# Fitting a nanobody to a Gemmobacter Hpt domain

A lone tryptophan marks the helical site considered here, among arginines and leucines, on an Hpt domain-containing protein from Gemmobacter. The binder is a 120-residue nanobody. All structures and outcomes here come from computation, not experiment.

Target: MACAVIALSPREFLREDAGAISEICDRLGPDTAARVLARSIEDLALAVAAIATQVRLHDLADVQWHSRRVQKLALGLGLISLANVAGDLRRSHSDPTAFAAVCARLMRVASRSLVGLSREWVAGR

Starting nanobody: QVQLQESGGGLVQAGGSLRLSCAASGSTSDIYAMGWYRQAPGKEREFVAGILSSGETYYADSVKGRFTISRDNDTVYLQMNSLKPEDTAVYYCAASTISLLFSPSNVAYWGQGTQVTVSS

Modelled complex:
């Protein structure tokens, strides 16, 4: 295989642990897992949105709190790349240029990580 | 900074009922989820039931319809009806800062445990 051939699938660029959601389903059974996953995905999306709002309002204390929640929720859902970016955001608060760059990356990674999960687990059926 | 104190365990005949209580004290403002795990001899600790600060409740399939979790401020209750010998375990109160209480790795605080024994 030529070393220059890289698959550009959005899912292949993001590190995910598919076993995390499987474990939730195994522990809780299908009906309860669906409800927990829908709630957790919605909470994660709200925490990400709250970060965007608090950055605009320059409330760094709330950004740190929401970033920790994003990190924990993402890790629990197997969204490794998102958890890592949330950690990076928490560590970058003292450098305004780095903070802004990491926040932009967080928003992109969150959007990519959540779109499929939201369709599968949070659909308004 | 949070302490969880369970009470209400004991010995009961199959088909009977028990009500467990868990009082949270300390710095409880960041607690988003509280609930119960149990551990039978020789088994791993398993999720039983949880309640979110929103009031939404979740149950393991093995206890649905028999157990009811409820909350009054910082105290969470587990009403256990139609008890079976396989419900025999140490029951642990658990609290988390996120909704994913069902995984032990997401539990921020554990209680000391209360024994529930169901005789046939």

Numbering runs sequentially along each chain rather than following an antibody scheme. At the start, the binder's CDR1 loop meets target D43 and W65, CDR2 lies against target R35 and R39, and CDR3 stretches from target I24 to L73. Mutations are always in the binder, and each design is built on and compared with the template, the best design so far.

## 1. What do L52->W in CDR2 and F102->I in CDR3 do?

Result: The pair is predicted to strengthen binding and becomes the template. W52 keeps leucine's contact with target R39 and also reaches V36. The smaller I102 gives up target V36 but retains I24 and L28. Binder I98 gains target R69, while binder D30 loses its hydrogen bond to target W65. Either mutation could be responsible.

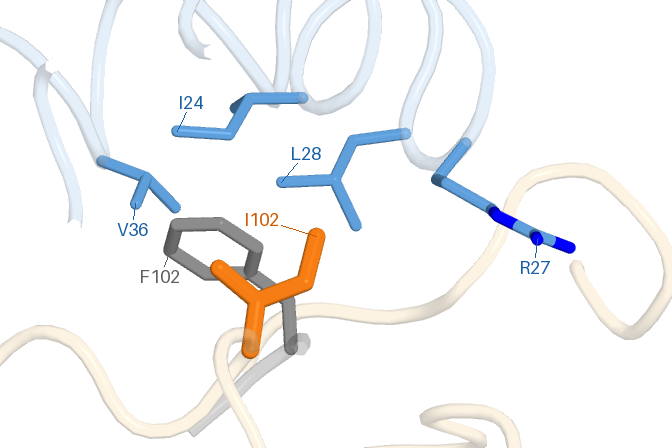
F102->I beside target I24, L28 and V36, with the old side chain gray, the new one orange and target residues blue. Here and below, any dashes link polar atoms that lie close in one sampled model; the text goes by what most predictions agree on, which may be fewer bonds.

## 2. What about E56->K in CDR2 with I102->Y in CDR3?

Result: This is a far poorer predicted binder, with no reliable pose. Lysine puts a positive charge where E56 forms salt bridges with target R35 and R39. Tyrosine may also fit badly against target I24 and L28.

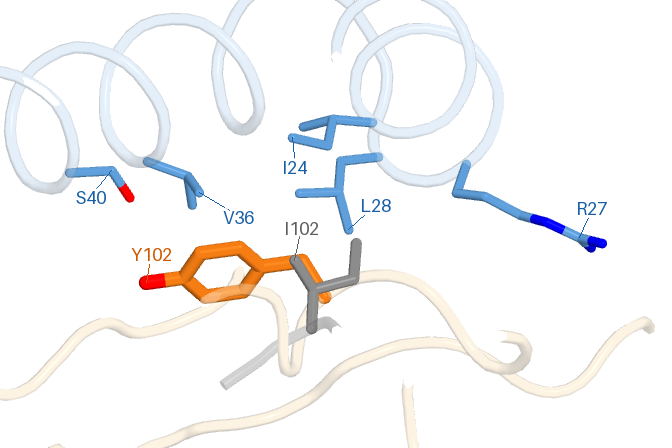
I102->Y near target I24, L28 and V36.

## 3. How does L100->Y in CDR3 fare?

Result: It is expected to reduce affinity sharply. L100 rests against target G76 and L77, whereas the tyrosine variant cannot be placed confidently. The spot probably lacks room for a large, polar-tipped ring.

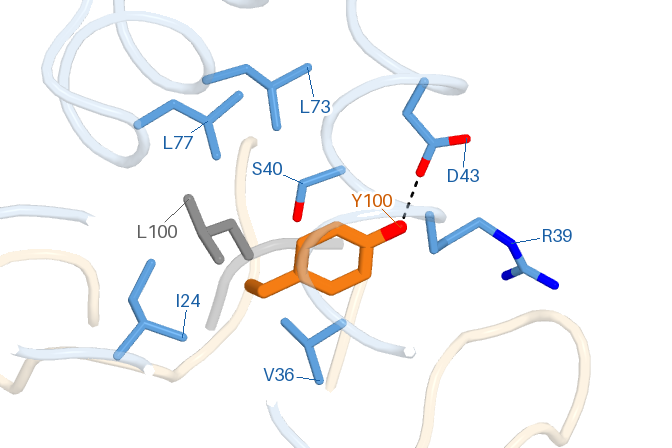
L100->Y among target S40, L73 and L77.

## 4. What follows from D30->Q in CDR1 and E56->S in CDR2?

Result: Binding is predicted to weaken greatly, and the pose becomes uncertain. D30 lies against target W65, and E56 pairs with target R35 and R39. Serine is short and uncharged, so lost salt bridges are a plausible cause.

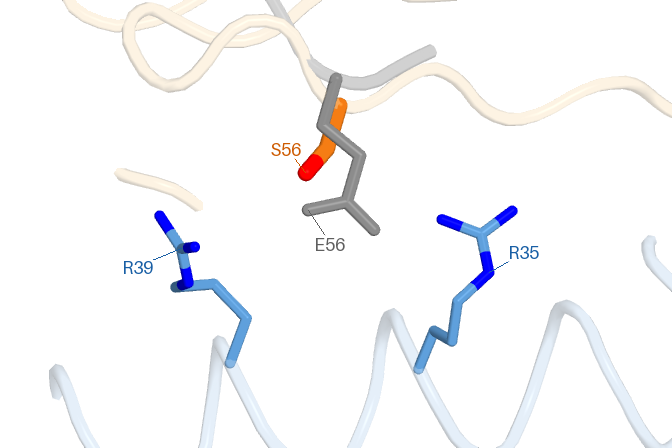
E56->S by target R35 and R39, with the variant laid onto the earlier pose.

## 5. How do Y32->T in CDR1 and I98->D in CDR3 perform?

Result: The design is far inferior by the score and has no dependable pose. The template's Y32 hydrogen-bonds to target R39 and D43, and its I98 contacts target R69, K72 and L73. Despite the positive neighbours, aspartate may be a poor substitute for that nonpolar packing.

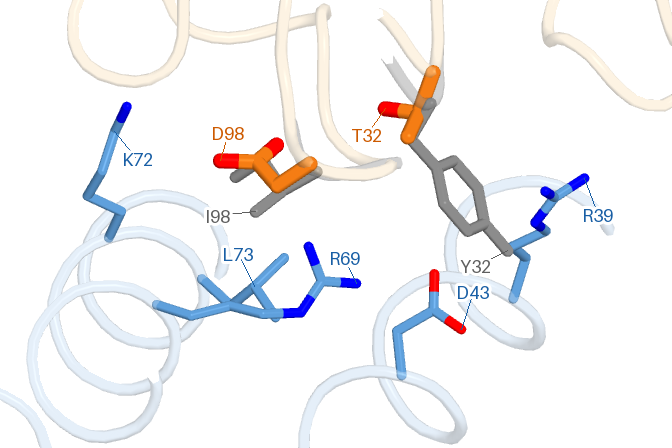
I98->D and Y32->T near target R39, D43, R69, K72 and L73.

## 6. What comes of T57->D in CDR2 with N106->W in CDR3?

Result: Together they are predicted to destabilize the complex. Position 57 keeps its backbone hydrogen bond to target R35. W106 lies against target K72, L75 and G76, where asparagine only grazes the surface. The added contacts do not explain the decline.

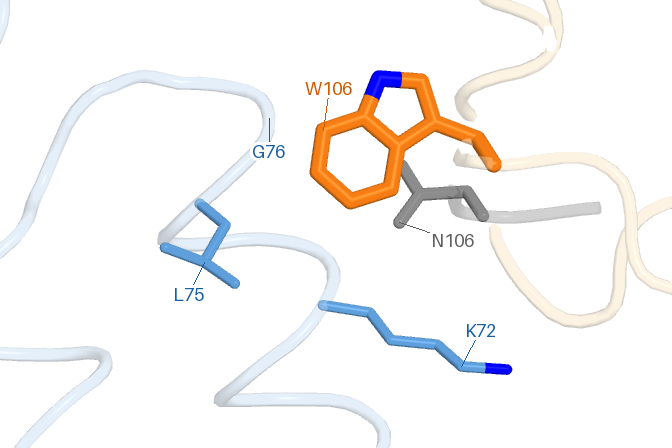
N106->W beside target K72, L75 and G76.

## 7. What does N106->E in CDR3 do?

Result: It is expected to enhance affinity and joins the template. Like asparagine, E106 only brushes target K72 and G76, but its charge may attract the lysine from a distance. Binder S99 gains packing and a backbone hydrogen bond with target D43, while binder I102 leaves target I24.

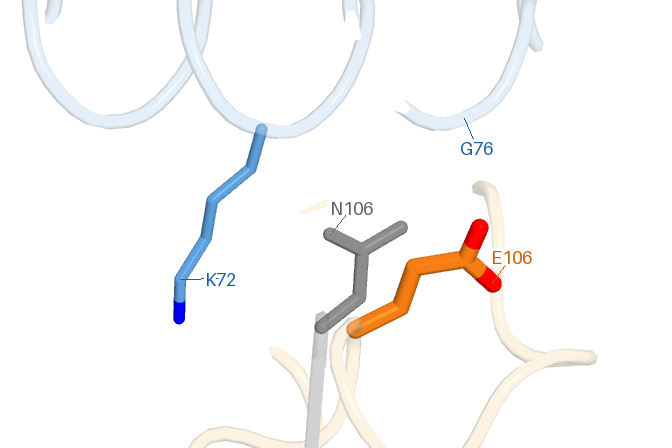
N106->E near target K72 and G76.

## 8. What about Y59->N in CDR2 and S99->F in CDR3?

Result: Predicted binding weakens markedly. F99 trades serine's hydrogen bonds to target D43 for packing on S40 and L73, probably a poor exchange. N59 adds a backbone hydrogen bond with target T32, but binder K64 loses its bonds to target L28 and T32.

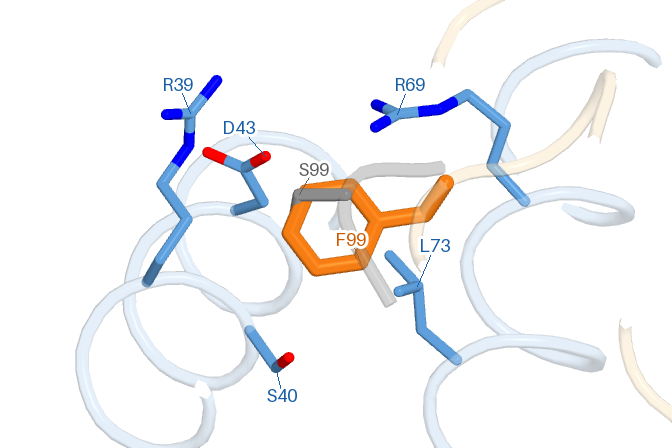
S99->F among target S40, D43 and L73.

## 9. How do Y32->W in CDR1 and S54->R in CDR2 fare?

Result: They make a much poorer predicted binder. W32 contacts target R69, as tyrosine does in this template. R54 presses against target R39, which serine hardly reaches, and the like charges probably repel.

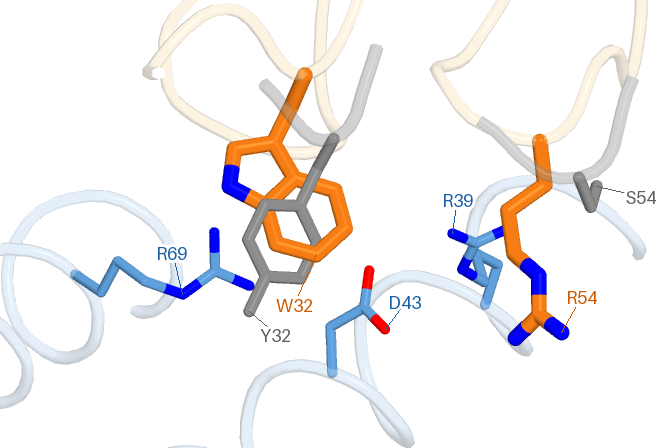
Y32->W and S54->R near target R39, D43 and R69.

## 10. What follows from Y32->S in CDR1 and Y59->D in CDR2?

Result: The design is superior by the score, and both mutations enter the template. S32 gives up target R69 and has no lasting partner. D59, like tyrosine, only skims target L28 and T32. These contacts do not account for the gain, though added negative charge may suit the arginine-rich site.

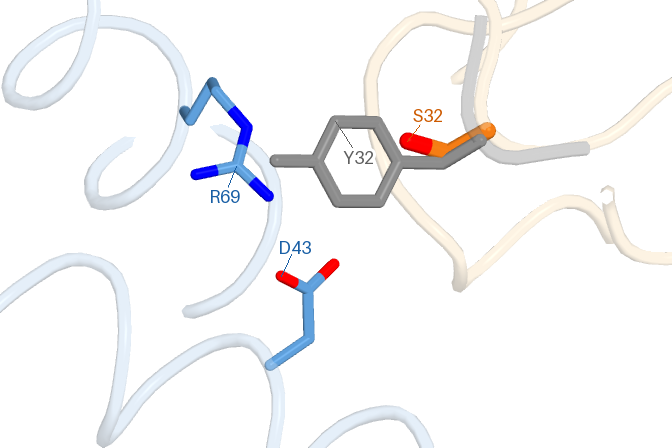
Y32->S near target D43 and R69.

## 11. What do E56->F and Y58->H in CDR2 do?

Result: Affinity is expected to fall steeply, and no convincing pose emerges. Phenylalanine cannot form salt bridges with target R35 and R39. Histidine is also smaller and more polar than the tyrosine covering target V36.

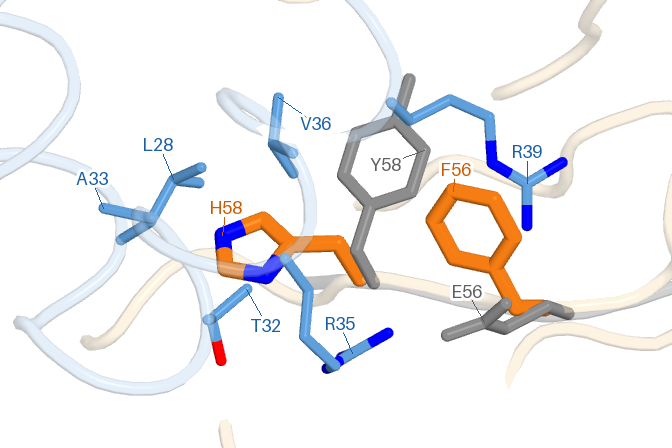
Y58->H and E56->F by target R35, V36 and R39, with the variant laid onto the earlier pose.

## 12. How do E56->D in CDR2 and S99->N in CDR3 perform?

Result: They are predicted to destabilize the complex severely, leaving its arrangement unclear. Aspartate keeps the charge but may be too short to bridge target R35 and R39. Alternatively, asparagine may disturb serine's hydrogen bonds to target D43.

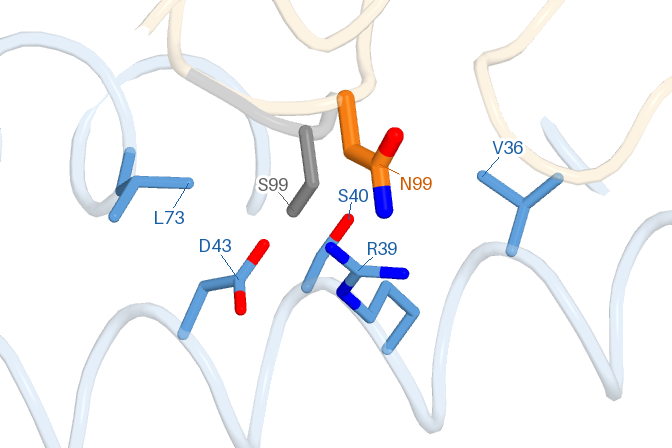
S99->N near target R39, S40 and D43.

## 13. What about Y58->F in CDR2 with S99->D in CDR3?

Result: Predicted binding is essentially unchanged, so the template stays. F58 still covers target V36, suggesting the hydroxyl is dispensable. D99 gains a salt bridge with target R39 but sits close to the negative target D43, and the effects may cancel.

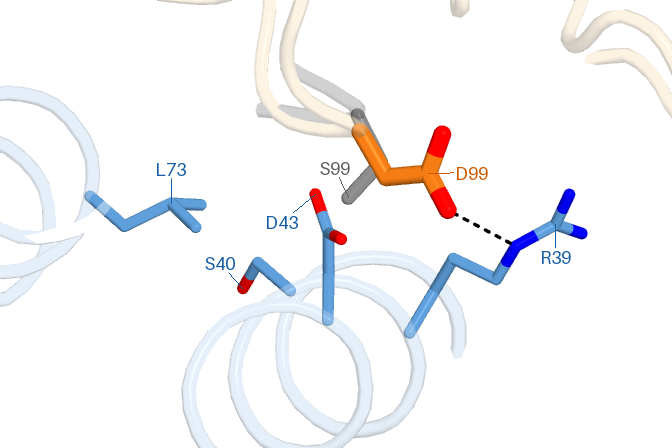
S99->D beside target R39 and D43.

## 14. What comes of E56->Q in CDR2 and I98->Y in CDR3?

Result: This design is far inferior by the score. Neutral Q56 loses both salt bridges and scarcely meets target R39. Y98 keeps target K72 but loses R69 and L73. Either loss could be responsible.

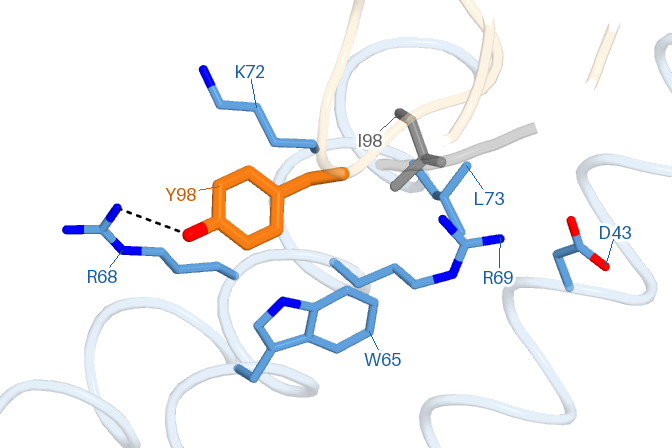
I98->Y near target R69, K72 and L73.

## 15. How do S32->Y in CDR1 and W52->I in CDR2 fare?

Result: The pair is predicted to weaken binding greatly. Y32 regains target R69, but the smaller I52 loses target V36 and touches only R39. Binder framework residues E46, D61 and K64 also lose polar links to target R27 and L28.

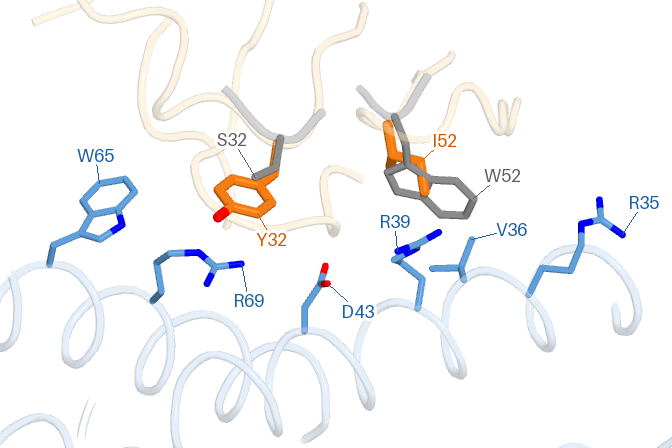
W52->I and S32->Y near target V36, R39 and R69.

## 16. What does Y58->G in CDR2 do?

Result: It yields a far poorer predicted binder. Without the ring on target V36, the pose shifts and G58 only grazes target L28. Binder W52 leaves target R39 and picks up L28. The ring probably helps seat CDR2.

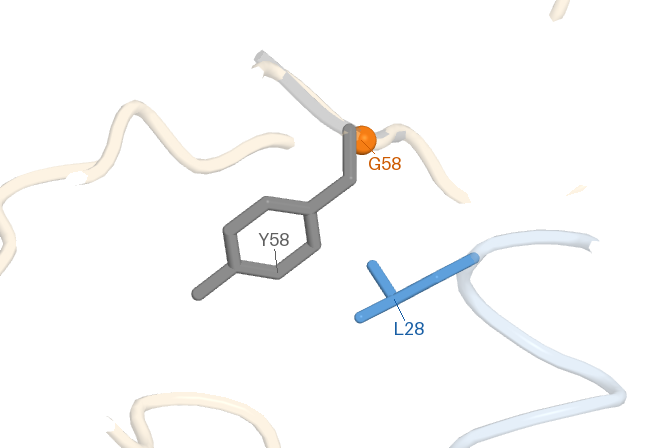
Y58->G near target L28, with the old binder laid onto the new pose.

## 17. What follows from W52->Q in CDR2 and T97->I in CDR3?

Result: They are expected to reduce affinity substantially. Q52 loses target V36 and hardly reaches R39. I97 keeps threonine's contacts with target W65 and R69 and adds K72, so the missing tryptophan is the likelier cause.

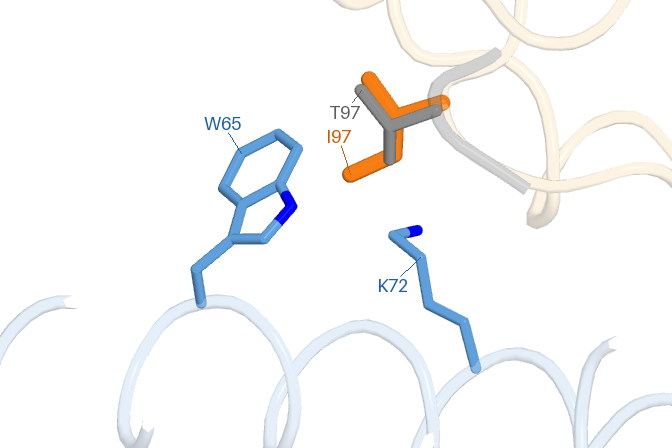
T97->I beside target W65 and K72.

## 18. What about T57->Q in CDR2 and I98->F in CDR3?

Result: A large loss of stability is predicted for the complex. Q57 keeps the backbone hydrogen bond to target R35. F98 retains target R69 and K72 but exchanges L73 for R68, and binder D30 and T97 lose target W65. The ring may displace its neighbours.

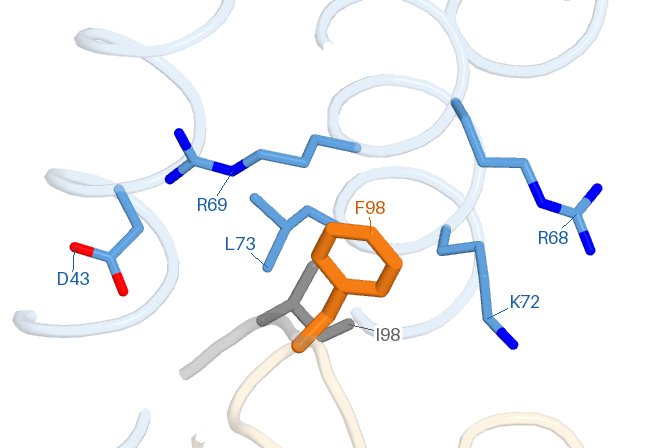
I98->F among target R68, R69, K72 and L73.

## What does this target want from a binder?

The best overall is design 10, carrying Y32->S, L52->W, Y59->D, F102->I and N106->E. It is a far better predicted binder than the start, with a confidently modelled interface.

Final nanobody: QVQLQESGGGLVQAGGSLRLSCAASGSTSDISAMGWYRQAPGKEREFVAGIWSSGETYDADSVKGRFTISRDNDTVYLQMNSLKPEDTAVYYCAASTISLLISPSEVAYWGQGTQVTVSS

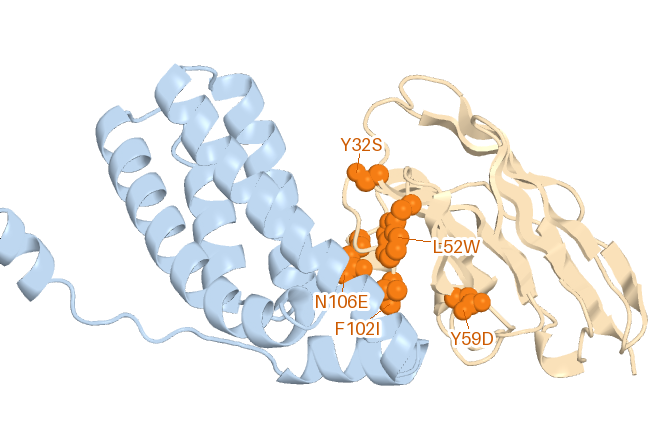
The final complex, with the target pale blue, the binder pale orange and the changed side chains as orange spheres.

In CDR2, the predictions favor glutamate at 56 between target R35 and R39. Every design replacing it scores far lower, though each carries a second mutation. They also favor tryptophan at 52 across target V36 and R39, and tyrosine or phenylalanine at 58 over V36.

In CDR3, they favor aliphatic side chains: I98 against target R69, K72 and L73, L100 against target G76 and L77, and I102 against target L28. Serine at 99 suits target D43, with aspartate apparently tolerated. Around the edges, binder E46, F47, D61 and K64 hold the target's R27, L28 and T32, while binder D30 and T97 meet target W65. Glutamate at 106 helps, and the pairing of S32 with D59 does too.

The predictions argue against tyrosine at 100 and glycine at 58. Less directly, they discourage positive charge near target R39, smaller residues at 52, and aromatic rings at 98, 99 or 102.